Design review of a minibinder against a Pseudomonas Cro/CI family transcriptional regulator

Target sequence: MSRITLNQFAISKGQTKAAQLLGMSQGALNKALRVGRDIFVTEASDGTFHAEEVRPFPSQNQLKKSAA

Starting binder sequence: GKLTDNEMENIFATYFYANEDDPKKQLKIIKKYARLFKKSPNLKEAFISIMADNYKKSPKDKDFQSKLKFLLKKYLSAKDYEKFKKLAQ

Modelled complex:
């Protein structure tokens, strides 16, 4: 299962279709792209698409937890 | 090289949404790009969807909404304007 960046996904589908496939508003998708959030998209076996955001660890907002 | 429909959509959407706090500029952007969107069914569908989203996001800006509808009636076929209206509900 390979993942691609949100930018690559939006180029492939267009921003409108990409937003539809991810269940995001068009404005939210556009802002994520403009800000350059580290978002990656994978296609599940059922053909649906899922987005995940990668953030630095530890985080400046003090939401980090000890991971096993 | 030539831009694909998806690349043209992405350039437009990025520019259009970047100006969401400037309705007068957004209207100028519509005028600038409206004829381009007639050239491709996929690009036209994306354009309509973006217009409907921005109409709905501006419920208190009646001047923007009125001017947007005027431009879309001018540039879209009657069928495509009806699609806009349904999406903009």
């Amino acid at each position: 299962m390979s993942r691609i960046t949100l930018n690559q996904f939006a180029i492939s589908k267009g921003q409108t279709k990409a937003a539809q496939l991810l269940g995001m508003s068009q404005g939210a998708l556009n802002k994520a792209l403009r800000v350059g959030r580290d978002i990656f998209v994978t296609e599940a076996s059922d053909g649906t698409f899922h987005a995940e955001e990668v953030r630095p660890f530890p985080s400046q907002n003090q939401l980090k937890k000890s991971a096993a | 090289g030539k831009l694909t429909d998806n690349e043209m959509e992405n350039i437009f959407a990025t520019y259009f949404y970047a100006n969401e706090d400037d309705p007068k500029k957004q209207l100028k952007i519509i005028k600038k790009y409206a004829r381009l969107f007639k050239k491709s069914p996929n690009l036209k569908e994306a354009f309509i969807s973006i217009m409907a989203d921005n109409y709905k996001k501006s419920p208190k800006d009646k001047d923007f909404q009125s001017k947007l509808k005027f431009l879309l009636k001018k540039y879209l076929s009657a069928k495509d304007y009806e699609k806009f209206k349904k999406l903009a509900q």

The site on the regulator comprised the helices around the loop residues G14 and S25. From helix 1 of the 89-residue binder, N6, E9 and N10 hydrogen-bonded to the target backbone between A10 and T16, while A13, T14 and Y17 extended the interface to target Q26, G27, N30 and R34. From helix 3, S49 and D53 met target Q26. All structures and all gains, losses and ties described here were computed, not measured. Each mutant was compared with the reference, the best design up to that point.

The first mutant, N10->F with Y17->T, left predicted binding about unchanged. Binder N10 had hydrogen-bonded to the backbone of target A10 and Q15, and Y17 had rested against target Q26, G27 and N30. The mutant could not be placed reliably, so the contacts did not explain the tie. The starting design remained the reference.

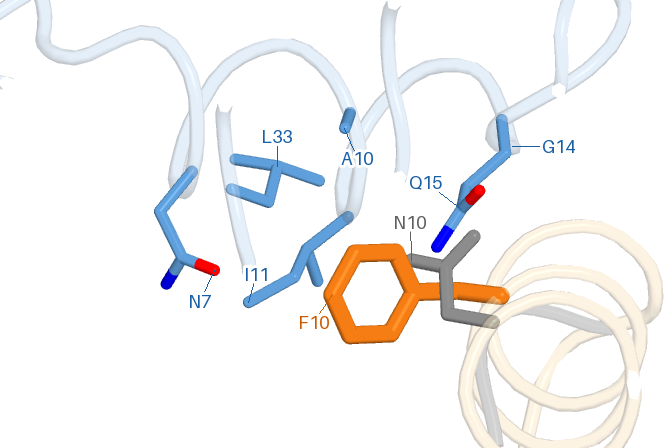
N10->F near target A10, G14 and Q15, with the old side chain in gray, the new one in orange and target residues in blue. Here and below, any dashes link polar atoms that lie close in one sampled model; a bond that most other predictions lack is treated as absent in the text.

E20->A with A46->L gave a poorer predicted binder. E20, in a binder loop, had grazed target R34, and A46 in helix 3 had grazed target T16. Lost charge attraction or crowding by leucine could have been responsible, but the new geometry was uncertain.

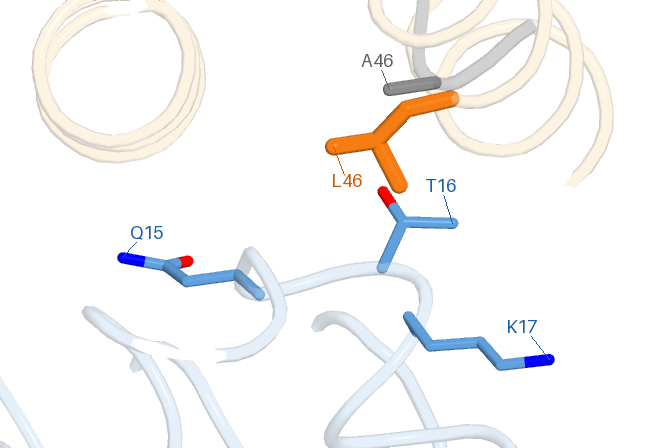
A46->L overlaid on the reference pose, beside target Q15, T16 and K17.

With N42->K and D53->E, both in helix 3, computed binding went up. D53 had only leaned on target Q26, whereas E53 also contacted target S25 and hydrogen-bonded to the backbone of Q26 and G27. The extra methylene probably brought the carboxylate within reach of those amides, although K42 also gained a faint contact with target K13. Both changes were carried forward.

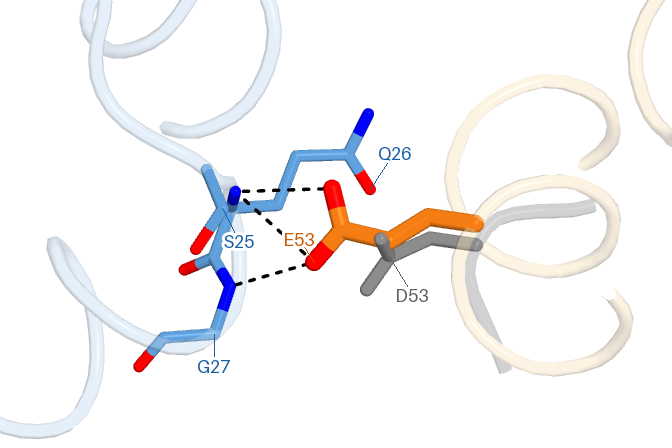
D53->E beside target S25, Q26 and G27.

Combining E20->R with E53->L was predicted to weaken binding greatly. In the reference, binder E20 formed a salt bridge with target R34, which arginine would be expected to repel. Leucine at 53 had no polar group to continue the backbone hydrogen bonds. No dependable model of the complex emerged, and either loss could have mattered.

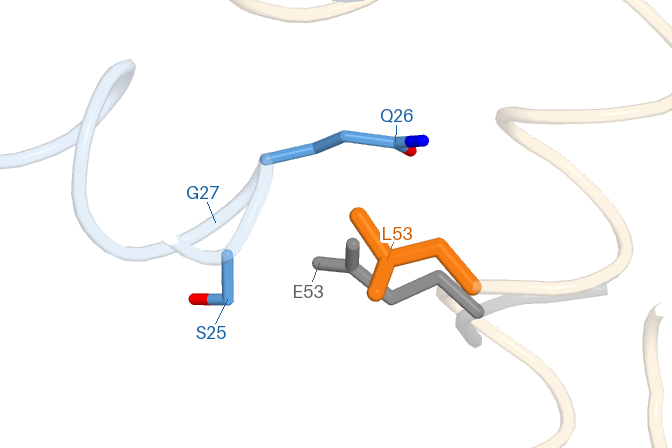
E53->L overlaid on the reference pose, with target S25, Q26 and G27.

N10->M with A18->G, in helix 1, improved predicted binding and became the reference. M10 traded the asparagine's backbone hydrogen bonds for nonpolar contact with target A10 and L33, while G18 only brushed target R34. Binder N6 gained a hydrogen bond to the backbone of target I11, but those from T14 to target Q15 and from Y17 to target Q26 disappeared. Burying methionine may have outweighed the losses, though its effect was not separated from the glycine's.

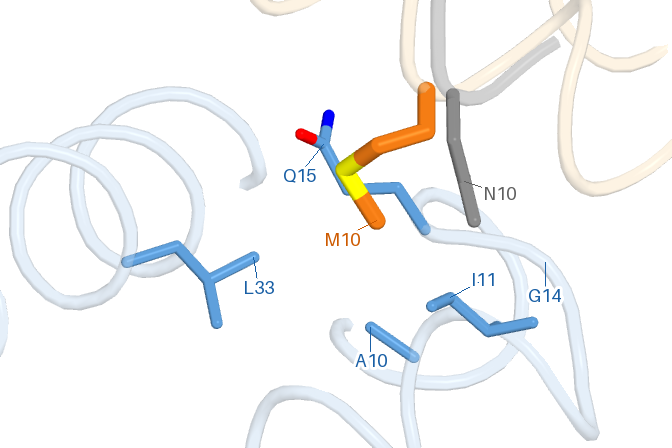
N10->M among target A10, I11, Q15 and L33.

For A46->L with E53->D, computed binding went down sharply. The mutant's position on the target was unresolved, but aspartate at 53 had earlier lacked glutamate's bonds to the backbone of target Q26 and G27. Leucine at 46, next to target T16, had now appeared in two weaker mutants and may have added to the cost.

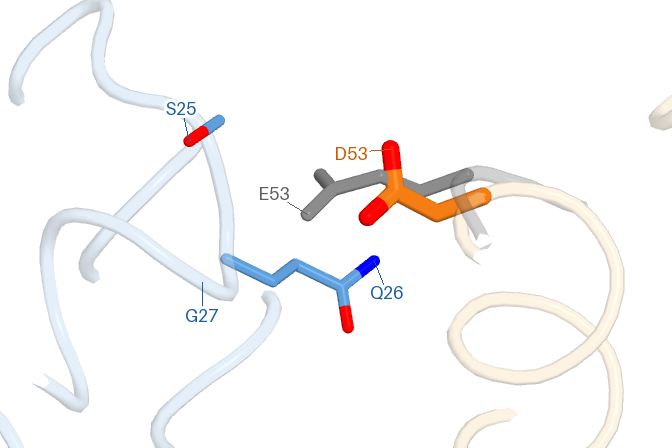
E53->D next to target S25, Q26 and G27.

The pair N6->Y and E9->D was computed to be strongly unfavorable. N6 had hydrogen-bonded to the backbone of target I11 and S12, and E9 to the backbone of target Q15 and T16 and to the T16 side chain. A bulky ring and a shortened acid plausibly disrupted this close polar fit, though no trustworthy structure confirmed it.

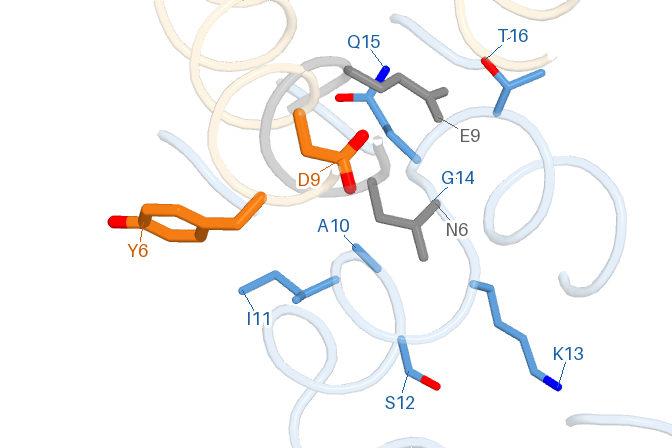
N6->Y and E9->D overlaid on the reference pose, along target A10 to T16.

E7->M with E53->N made a much poorer predicted binder. E7 had only skimmed target I11, so the likelier cause was replacing E53 with a shorter, neutral side chain opposite target Q26 and G27. The new contacts could not be assigned.

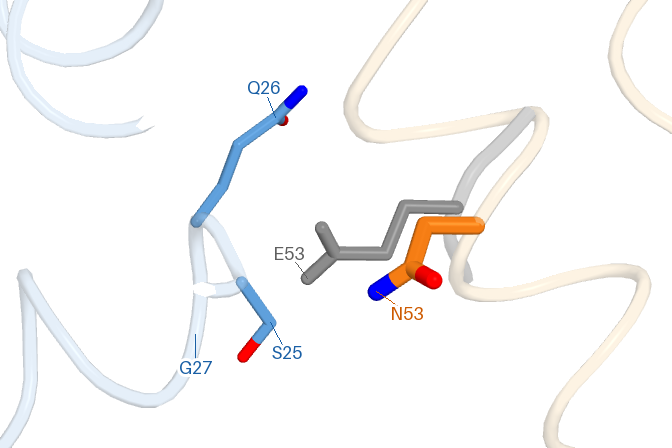
E53->N overlaid on the reference pose, facing target S25, Q26 and G27.

When G18->L was paired with E53->H, predicted binding was greatly reduced, and the binder had no well-defined placement. Histidine may have been unable to reach the target backbone as glutamate had, and leucine added bulk where G18 lay close to target R34.

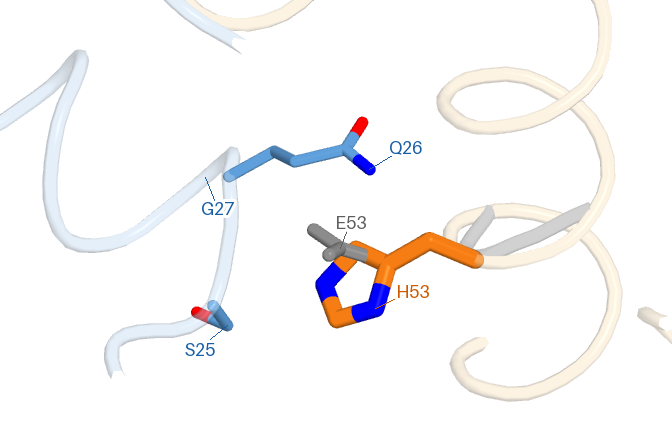
E53->H overlaid on the reference pose, near target S25, Q26 and G27.

I50->L with K57->H, in helix 3, was predicted to weaken binding. L50 lay against target Q26 as isoleucine had, H57 made marginal contact with target S25, and binder M10 picked up target I11. These contacts did not account for the decline.

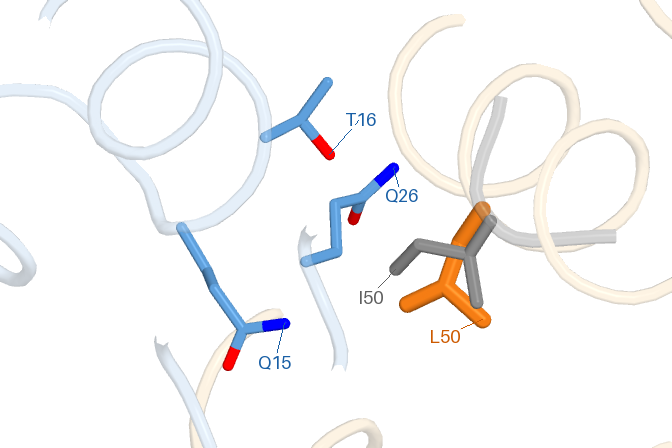
I50->L with target Q15, T16 and Q26.

The mutant carrying K28->R and I50->R was a far poorer predicted binder. K28, in helix 2, had made no lasting contact with the target, which pointed to position 50. A long, charged arginine probably fitted badly where isoleucine had met target Q26, but the modelled complex was too uncertain to show this.

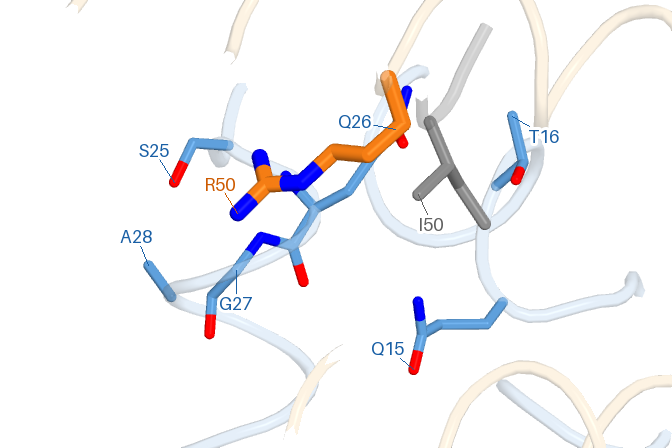
I50->R overlaid on the reference pose, near target Q15, T16 and S25 to A28.

E9->H together with Y17->F sent computed binding steeply down. Histidine removed the carboxylate that had bonded to target Q15 and T16, whereas phenylalanine kept the ring that had covered target Q26, G27 and N30. That made E9 the more likely loss, although no reliable arrangement was obtained.

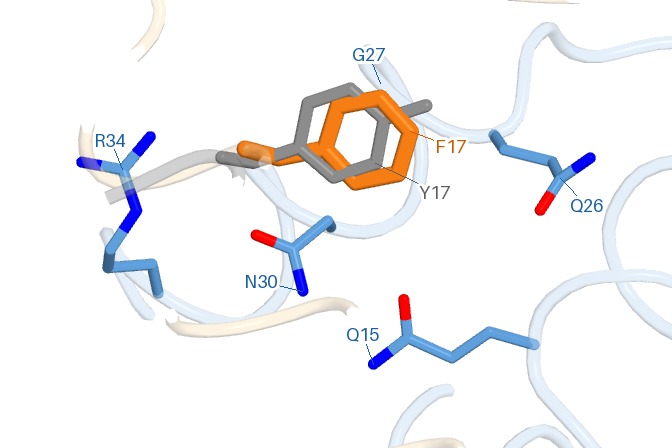
Y17->F beside target Q26, G27 and N30.

With Y17->N and E20->D, predicted binding was again much reduced. Asparagine lacked the broad surface that tyrosine had offered target Q26, G27 and N30, and aspartate shortened the acid near target R34. The lost ring seemed the larger change, but where the new side chains sat was unclear.

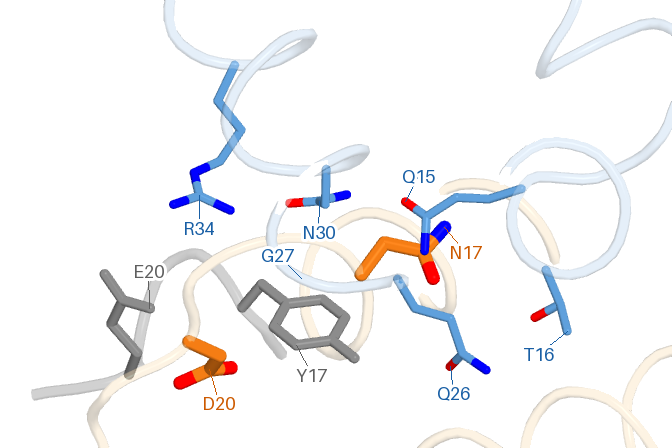
Y17->N and E20->D overlaid on the reference pose, with target Q26, G27, N30 and R34.

T14->N with E53->Y was computed to be favorable and became the reference. T14 had hydrogen-bonded to target N30 and touched R34, while N14 bonded to both target Q15 and N30. Y53 spread across target S25, Q26 and G27 and kept a hydrogen bond to the G27 backbone. Like glutamate, tyrosine combines length with a polar tip, which may have distinguished both from aspartate, asparagine, histidine and leucine. Binder Y17 also exchanged its packing against target Q26 and G27 for a hydrogen bond to Q26, and I50 gained contact with target T16.

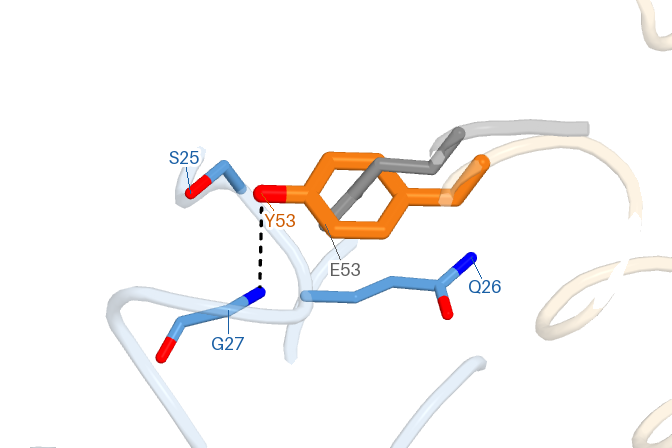
E53->Y alongside target S25, Q26 and G27.

Y17->W with E20->Q reduced predicted binding. W17 lay over target Q26, G27 and N30 but lacked tyrosine's hydrogen bond to Q26. Binder Q20 stayed at the fringe of target R34, now without a complementary charge. Either missing polar interaction could have explained the result.

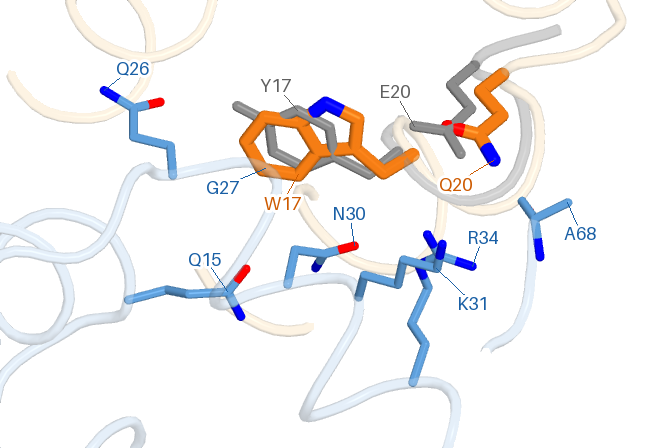
Y17->W and E20->Q near target Q26, G27, N30 and R34.

M10->N with N14->D produced a better predicted binder, and both changes were kept. N10 gave up methionine's packing against target A10 and I11 and restored the hydrogen bonds to the backbone of target A10 and Q15. D14 retained the bonds to target Q15 and N30, and its charge may have suited nearby target R34. Since the opposite change at position 10 had also been part of an improvement, neither residue there was established as superior.

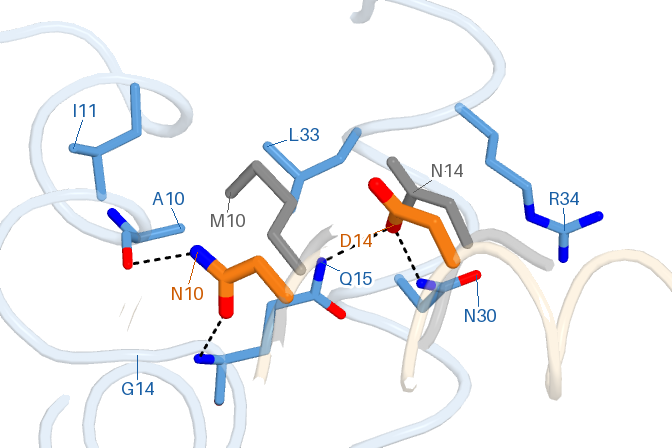
M10->N and N14->D among target A10, Q15, N30 and R34.

Y17->F with Y53->H was predicted to weaken binding severely. F17 contacted target Q26, G27 and N30 but had no hydroxyl to bond to Q26. H53 touched only target Q26, losing S25 and the G27 backbone bond. Binder S49 also lost its backbone hydrogen bond to target Q26, and I50 its contact with target T16, suggesting that this whole side of the interface had loosened.

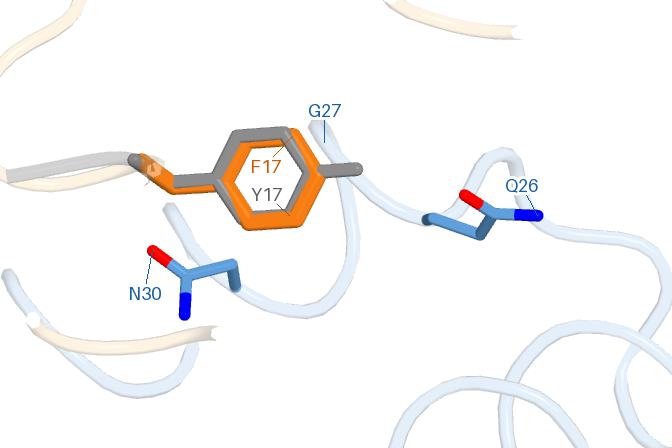
Y17->F facing target Q26, G27 and N30.

The best design was the reference established by M10->N and N14->D. It differed from the start by T14->D, A18->G, N42->K and D53->Y, and it was a far better predicted binder, with a confidently modelled interface.

Final binder sequence: GKLTDNEMENIFADYFYGNEDDPKKQLKIIKKYARLFKKSPKLKEAFISIMAYNYKKSPKDKDFQSKLKFLLKKYLSAKDYEKFKKLAQ

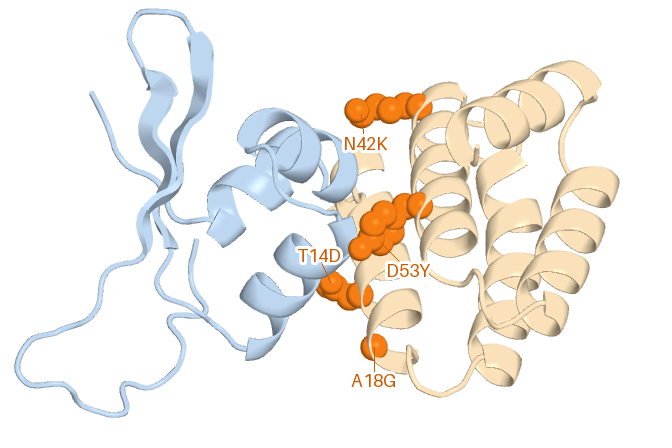
The final complex, with the target in pale blue, the binder in pale orange and side chains that differ from the start as orange spheres.

The predictions favored a binder that hydrogen-bonded to the target backbone around both loop residues, although paired changes left individual contributions a matter of inference. On helix 1, that meant an amide at position 6 and glutamate at 9, with either asparagine at 10 for backbone bonds or methionine for nonpolar packing. Position 14 suited a short polar side chain bridging target Q15 and N30, aspartate in the best design. Position 17 suited tyrosine, which packed against target N30 and bonded to Q26. On helix 3, the favored set was S49 bonding to target Q26, isoleucine at 50 against target T16, and a long, polar-tipped residue at 53, tyrosine or glutamate, reaching the target G27 backbone. The predictions argued against shorter or purely nonpolar residues at 53, replacement of E9, leucine at 46, and leucine or arginine at 50. Replacing E20 always accompanied weaker predicted binding, as did replacing Y17 in every design after the start.